The target is cytochrome c oxidase assembly protein subunit 17 from Agaricomycotina.

Target sequence: MVSLVANSSQVSSPATTLPPRPTSSSPDATAKEVNPLNPNNLKPCCACPETKQARDDCFIKSAPGEGETNCRDFIEAHKACMRGYGFKV

Starting antibody Fv, with heavy (HC) and light (LC) chains each numbered sequentially: VH: EVQLVQSGAEVKKPGESLKISCKGSGYLGFDYYIAWVRQMPGKGLEWMGMIYFEDSDTRYSPSFQGQVTISADKSITTAYLQWSSLKASDTAMYYCARVLSSYGNALRYWGQGTLVTVSS VL: DIVMTQTPLSSPVTLGQPASISCRSSQSLVDSKGNNLLSWLQQRPGQPPRLLIYKASNPLSGVPDRFSGSGAGTDFTLKISRVEAEDVGVYYCMQALQEPHTFGGGTKVEIK

The two are predicted to dock like this:
């Protein structure tokens, strides 16, 4: 008689120290797979961190509803950096 | 001004499908996530997942993986939460919120909520 | 998953008196830059949640000065120095260091 021991699930998941978000393969049909302006395939979340931070800092300091007006120059600077990577912004 | 406007309240029966929406207006950026948050009646908040608009990168809480579908249509700045077959336990308020990565992924802008009621 | 534990569950407070809400995480919320990725939300009755404090101690513009956040690592506190009638509601802490992002169970602040 072969005894198959029913194991309790010994799933010992890592303590949810998740790896960084993968640079995943999700270009949609409207995006190019290869972009010479973005040879390292940076995601929009991760390109241009300095201009992104400056824009967001301006918004957090603005009163509710005033960010778009107060922060126009920062918005445009971030868009310019992103366009340098070929993002259509 | 940045606003998130959600679709109206829904009354459904178990087994029916549903797709609710969250439309952004004002400057949302092109580089943001929308999160979905559930609040069951009389209960706290639960993070369901989030979607990045530019590339539709979608992240789910393990508790909701396979239970709902999060999607987006960036041409109309709208995110969606959908069920293929509702259960009574899906009765809840559902919020969308804009995630600000520069602020430690805080939920800065919130929709008004969509009440979903599922009863036989 | 990072577990967020809030205390107390309910905080009845006399108008004008302080309230203090504790949030403890099951692991450190410090990112590689030294930021504590903990935020505080307020949900007034019948309203959606509202962000008050980000990165543990930074109030948003428009949040009254009576609200302050403190703490680091695994232990965080939200204080309301003088509770007003408009402060009634449920307060949540939220961590966003790791997915899934998780909330504390909430603390109901009410006037006694």
């Amino acid at each position: 008689m072969v005894s198959l021991v029913a194991n309790s699930s010994q799933v010992s998941s890592p303590a949810t120290t998740l790896p960084p978000r993968p640079t995943s393969s999700s270009p949609d049909a409207t995006a190019k797979e290869v972009n010479p302006l973005n040879p390292n395939n940076l995601k929009p979340c991760c390109a241009c961190p300095e201009t992104k931070q400056a824009r967001d800092d301006c918004f957090i300091k603005s009163a509710p509803g005033e960010g778009e007006t107060n922060c126009r120059d920062f918005i445009e600077a971030h868009k310019a950096c992103m366009r340098g990577y070929g993002f259509k912004v | 001004e940045v606003q998130l406007v959600q679709s109206g309240a829904e009354v459904k029966k178990p087994g029916e499908s549903l797709k609710i929406s969250c439309k952004g207006s004002g400057y949302l950026g092109f580089d943001y996530y929308i999160a979905w948050v559930r609040q069951m009646p009389g209960k706290g908040l639960e993070w369901m997942g989030m979607i990045y608009f530019e590339d539709s990168d979608t992240r789910y809480s393990p508790s909701f993986q396979g239970q709902v579908t999060i999607s987006a249509d960036k041409s109309i700045t709208t995110a969606y939460l959908q069920w293929s077959s509702l259960k009574a336990s899906d009765t809840a308020m559902y919020y969308c919120a804009r995630v600000l990565s520069s602020y430690g992924n805080a939920l800065r802008y919130w929709g008004q909520g969509t009440l979903v009621t599922v009863s036989s | 998953d990072i577990v967020m534990t809030q205390t107390p569950l309910s905080s009845p407070v006399t108008l004008g008196q302080p309230a203090s809400i504790s949030c403890r995480s099951s692991q450190s919320l410090v990112d590689s830059k030294g930021n504590n990725l903990l935020s505080w939300l307020q949900q007034r009755p019948g309203q959606p949640p509202r962000l008050l404090i980000y990165k543990a101690s930074n109030p948003l513009s428009g949040v009254p000065d009576r609200f302050s956040g403190s703490g680091a690592g695994t232990d965080f506190t939200l204080k309301i120095s003088r509770v007003e009638a408009e402060d009634v509601g449920v307060y949540y802490c939220m961590q966003a260091l790791q997915e899934p992002h998780t909330f504390g169970g909430g603390t109901k602040v009410e006037i006694k």

All structures and binding changes here are computed predictions, not measurements.

The first mutant combines HC G26N, Y52S and D55N with LC E99G, and is likely a poorer binder than the starting design, which remains the incumbent. It removes an aromatic ring and two negative charges, but neither design docks reliably, so contacts cannot explain the loss.

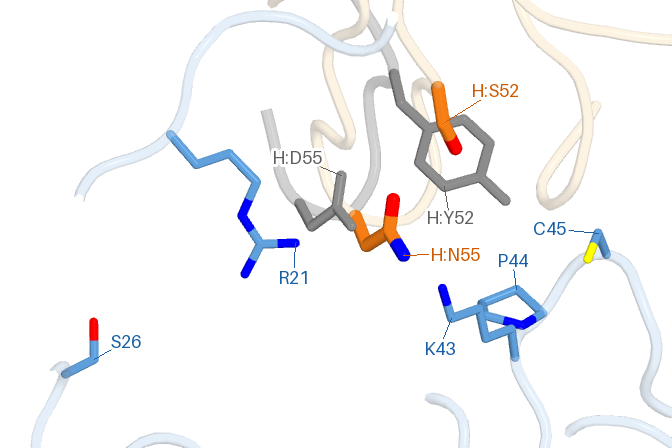
HC Y52S and D55N, with old side chains gray, new ones orange, and target R21, S26, K43, P44 and C45 blue. Each close-up shows one of several predicted models, with close polar atoms joined by dashes; the discussion ignores those that don't recur across predictions.

In the modelled complex, the mutant carrying HC D31L, D57L and S102Q binds less favorably than the incumbent. Two carboxylates turn hydrophobic and a CDR-H3 serine grows longer. Without a dependable pose, none can be singled out.

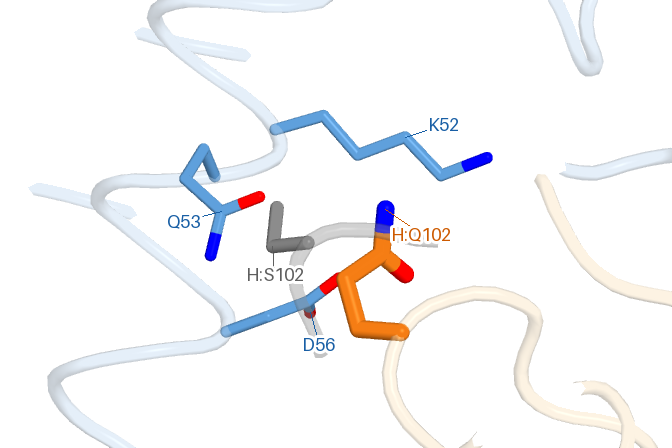
HC S102Q with target K52, Q53 and D56.

The prediction for HC F30L and S101K with LC Q98Y is no change. Size and charge shift across three loops, yet the antibody's placement stays uncertain.

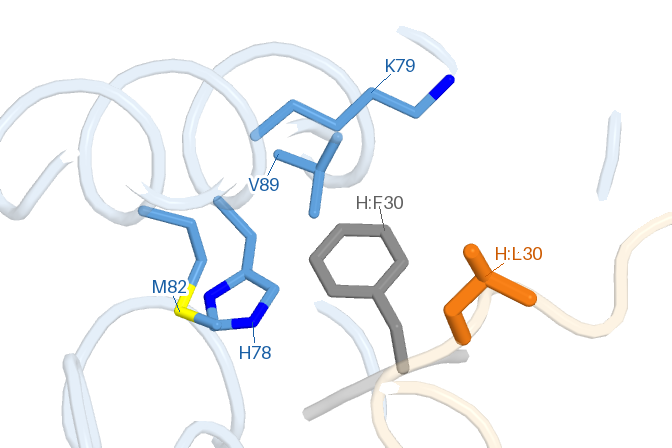
HC F30L with target H78, K79, M82 and V89.

HC D31Y alone is likely on par with the incumbent. Trading this CDR-H1 acid for an aromatic ring still yields no defined interface.

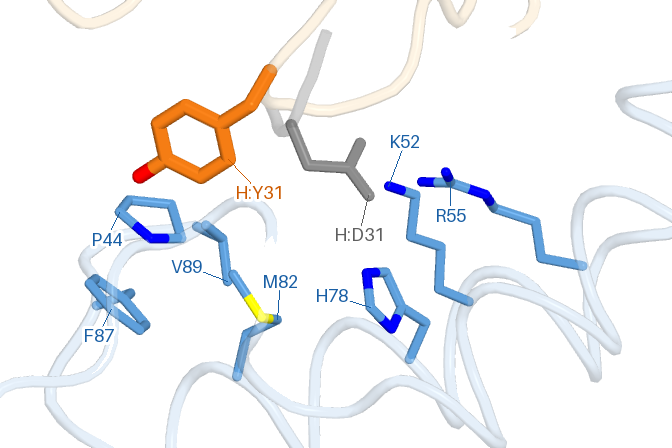
HC D31Y among target residues including P44, K52, R55 and H78.

LC A96S is modelled to bind about as favorably as the incumbent. The extra hydroxyl in CDR-L3 does not settle the pose.

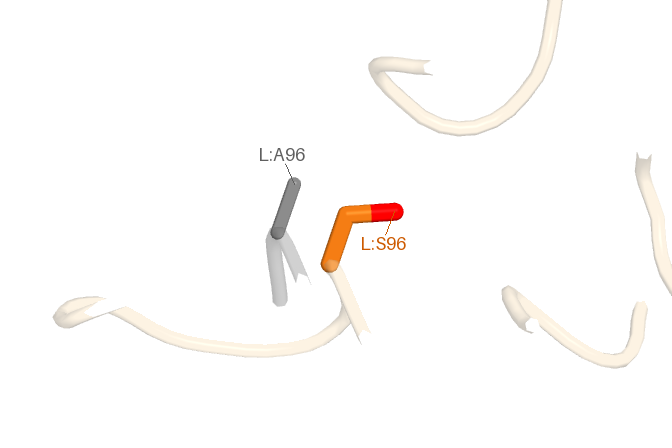
LC A96S, with no target residue near enough to draw.

For HC G26K, the computed verdict is no change. A flexible CDR-H1 glycine becomes a long cation, with no identifiable partner on the target.

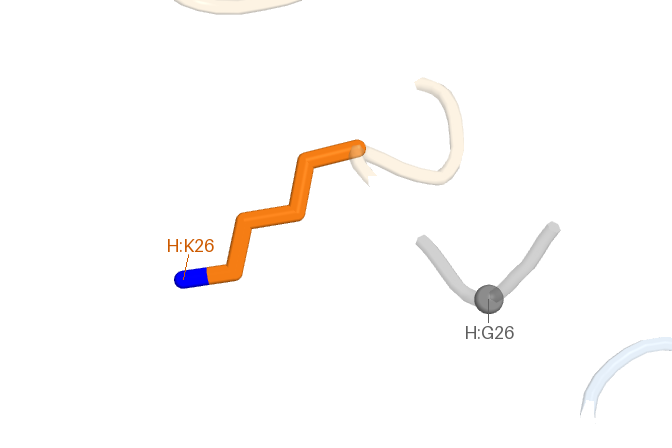
HC G26K, the old binder overlaid on the new pose, with no target residue in range.

HC G26A and Y52V with LC E99R likely make a poorer binder. As in the first mutant, both the HC Y52 ring and the LC E99 acid disappear. Either could matter, but neither is tested alone and the docking remains unresolved.

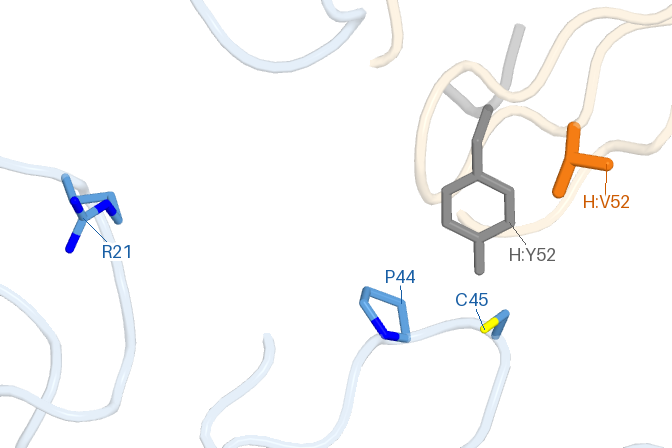
HC Y52V with target R21, P44 and C45.

In the model, LC L60T binds about as well as the incumbent. A smaller, more polar residue in CDR-L2 brings no convincing pose, and the starting design stays in place.

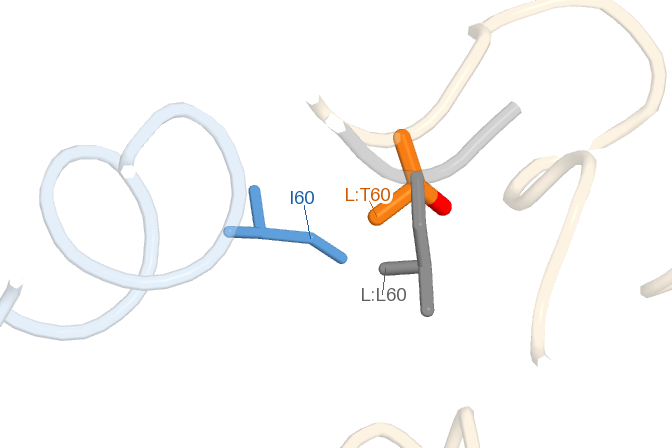
LC L60T with target I60.

The predicted result for HC F30I with D57E is a gain, and this mutant becomes the incumbent. Now there is a credible interface to read. In CDR-H1, HC I30 nestles against target P44, M82, F87 and V89, while in CDR-H2, HC E57 forms a salt bridge with target K43. The branched isoleucine may fit that hydrophobic patch better than phenylalanine, and glutamate reaches farther than aspartate, but their contributions cannot be separated. HC F30L belonged to a neutral combination, so simply being aliphatic may not suffice.

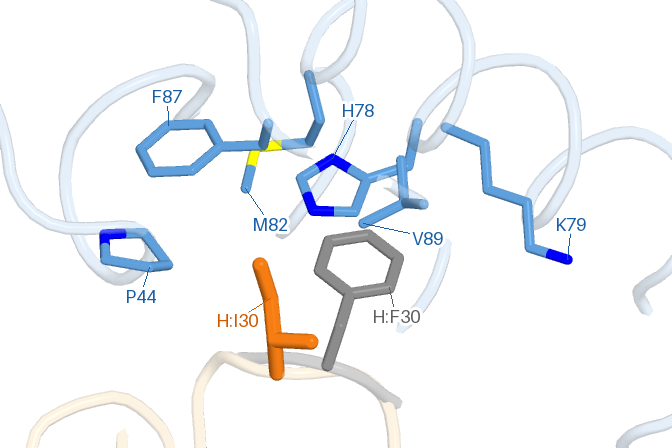
HC F30I among target residues including P44, M82, F87 and V89.

LC L97V is likely level with the new incumbent. Neither side chain at this CDR-L3 position holds a lasting contact with the target, which probably explains the indifference.

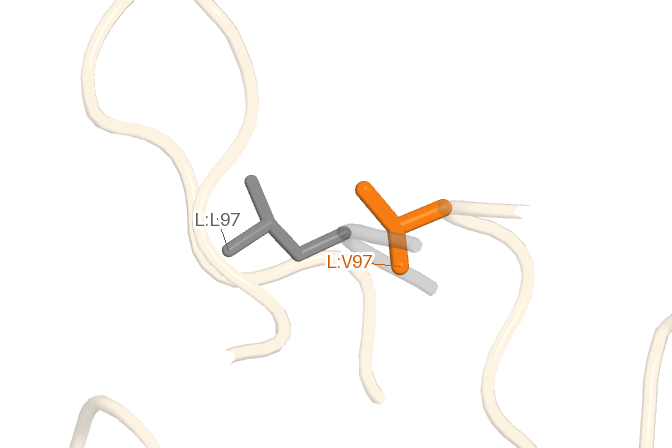
LC L97V, with no target residue close enough to show.

HC D31S binds less favorably in the model. The aspartate lies against target P44 and pairs with target R55; with serine, the pose becomes uncertain. Losing that salt bridge is a plausible cause. HC D31Y may have cost nothing earlier because there was no settled interface to disrupt.

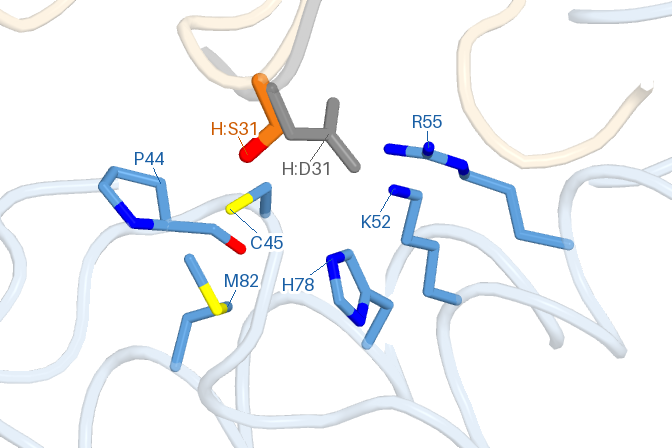
HC D31S overlaid on the earlier pose, with target residues including P44, K52 and R55.

The computed call for HC S102R is a loss. The serine sits against target D56 and hydrogen-bonds to it. Arginine might seem a natural partner for that acid, yet the mutant no longer docks reliably, suggesting that a small hydroxyl suits this spot better than a bulky charge.

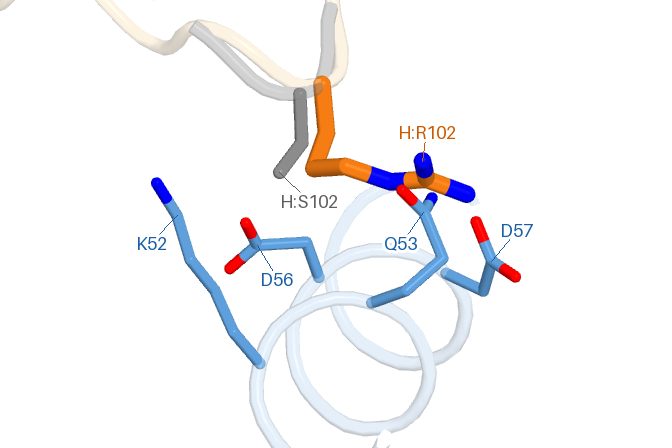
HC S102R overlaid on the earlier pose, with target K52, Q53, D56 and D57.

HC D31Y, Y52N, E54M and S102K together likely make a far poorer binder. All four replace contacting residues: HC D31 pairs with target R55, HC S102 bonds to target D56, and HC Y52 and E54 rest on target P44, the tyrosine also hydrogen-bonding to the backbone of target C45. No reliable pose survives, perhaps because so many supports change at once.

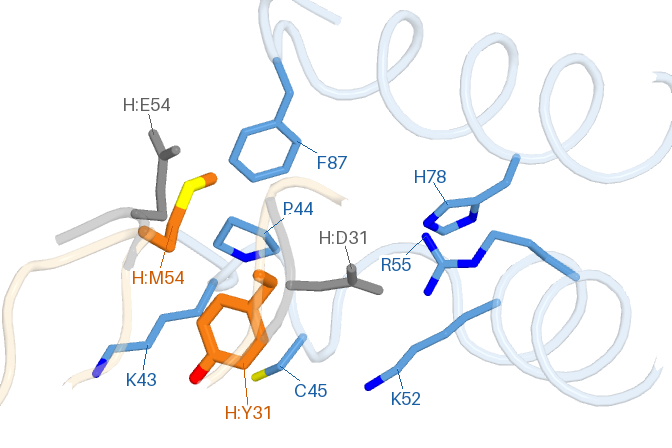
HC D31Y and E54M overlaid on the earlier pose, with target residues including K43, P44, C45 and R55.

The mutant with HC L28M, Y52F, L100I and N105D is modelled to bind more favorably and becomes the incumbent. HC F52 gives up the backbone hydrogen bond but packs against target P44 and C45, so the ring may matter more than the hydroxyl. That would fit the losing combinations with serine, valine or asparagine there. In CDR-H3, HC I100 now grazes target D56 and HC D105 grazes target S3, where their predecessors had no stable contact. HC residue 28 stays unengaged. These modest changes do not reveal which substitution helps.

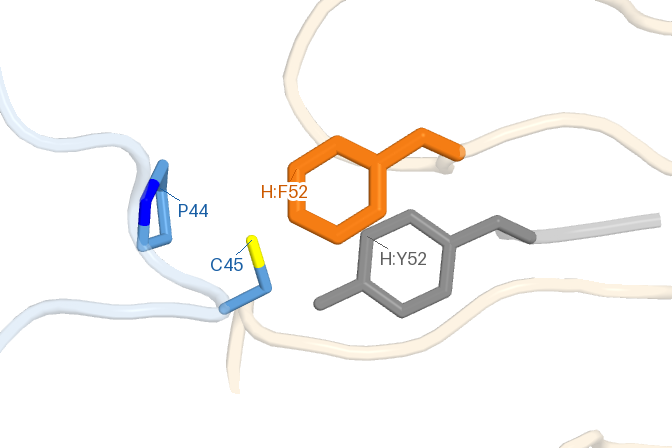
HC Y52F with target P44 and C45.

For HC S101D the prediction is a gain, and it is carried forward. A hydrogen bond to target K52 becomes a salt bridge, and the pose shifts. The new carboxylate also sits near the like charge of target D56, but pairing with the lysine apparently outweighs that repulsion.

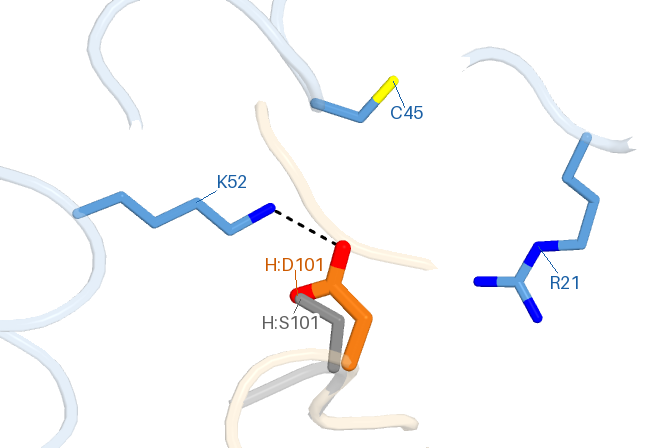
HC S101D, the old binder overlaid on the new pose, with target R21, C45 and K52.

HC G29P likely weakens binding and is dropped. The glycine has no persistent contact, whereas proline leans on target R55. The pose moves, adding hydrogen bonds from the HC D31 backbone to target K52 and from HC Y32 to target R55 and D56. These contacts do not explain the loss; proline may strain a loop that needs glycine's flexibility.

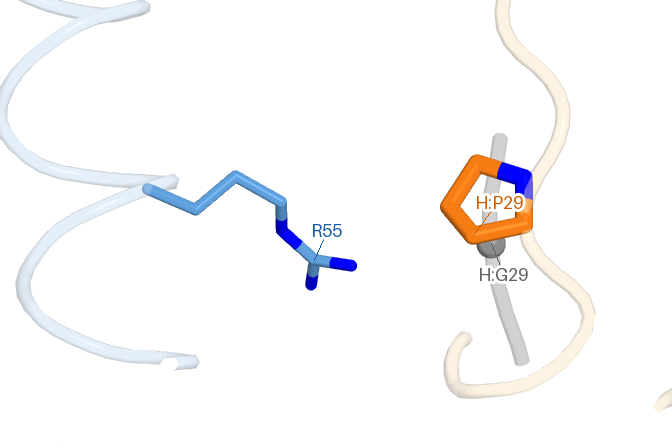
HC G29P with target R55.

In the modelled complex, HC A106L binds more favorably and takes over as incumbent. Alanine has no regular partner, and leucine only brushes target I60. Elsewhere, however, HC Y33 gains a hydrogen bond to target R21, HC Y103 gains one to target D57, and HC I100 settles against target D56. The larger side chain may help mostly by seating its neighbors.

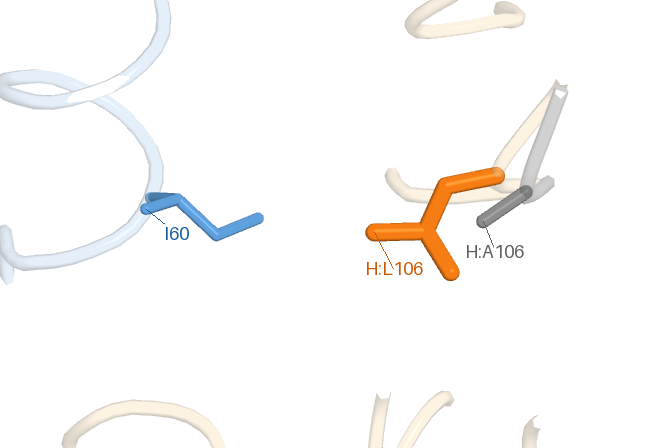
HC A106L with target I60.

The computed outcome for HC F53V and Y103L with LC S61I is a gain, and all three are kept. HC L103 retains the tyrosine's packing against target D56 and I60 but loses its contact with target D57, hydrogen bond included. LC I61 spreads across target K61, S62 and A63, where serine reached only S62. HC residue 53 has no consistent contact either way. Meanwhile, HC S102 gains packing against target K52, and HC R108 against target I60. Broader packing may repay the lost hydrogen bond, though no single substitution can be credited.

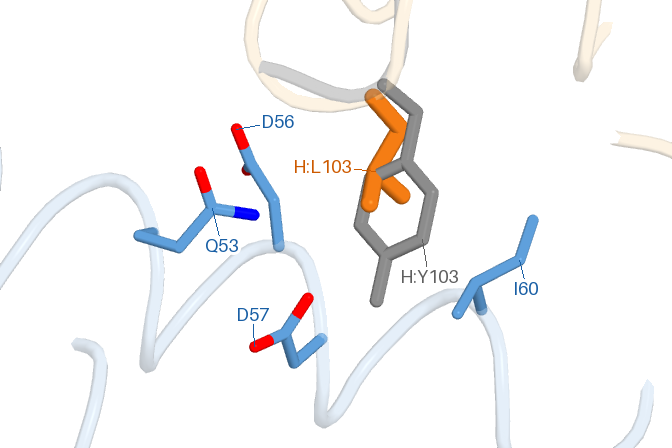
HC Y103L with target Q53, D56, D57 and I60.

This last mutant is the best overall, with a confidently modelled interface and far better predicted binding than the start. It carries HC L28M, F30I, Y52F, F53V, D57E, L100I, S101D, Y103L, N105D and A106L, plus LC S61I.

Final design: VH: EVQLVQSGAEVKKPGESLKISCKGSGYMGIDYYIAWVRQMPGKGLEWMGMIFVEDSETRYSPSFQGQVTISADKSITTAYLQWSSLKASDTAMYYCARVIDSLGDLLRYWGQGTLVTVSS VL: DIVMTQTPLSSPVTLGQPASISCRSSQSLVDSKGNNLLSWLQQRPGQPPRLLIYKASNPLIGVPDRFSGSGAGTDFTLKISRVEAEDVGVYYCMQALQEPHTFGGGTKVEIK

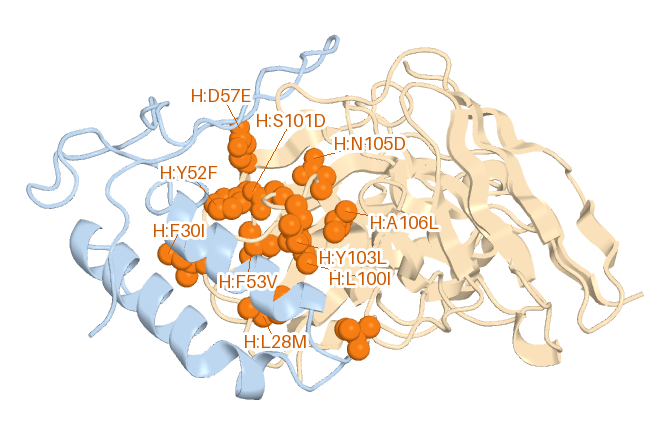
The final complex, target pale blue and binder pale orange, with side chains that differ from the start as orange spheres.

Against this target, the predictions favor covering two hydrophobic areas and matching the charges around them. At one, the branched HC I30 meets target P44, M82, F87 and V89, with an aromatic HC F52 against target P44 and C45. At the other, HC L103, L106 and R108 and LC Y54 and L60 gather around target I60, while the aliphatic LC I61 covers the adjoining stretch. The ring of HC Y27 adds packing against target R55, F59, E68 and I75.

Acids are favored opposite the target's basic residues: HC D31 with target R55, HC D101 with target K52, and HC D105 and LC E99 with target R21. The bridge from HC E57 to target K43 is absent from the final contacts and looks less essential. HC position 102 is best left a small hydrogen-bonding residue beside target D56. The predictions argue against removing the HC D31 charge from the formed interface, putting long side chains at HC 102 or proline at HC 29 and, less certainly, giving up the ring at HC 52.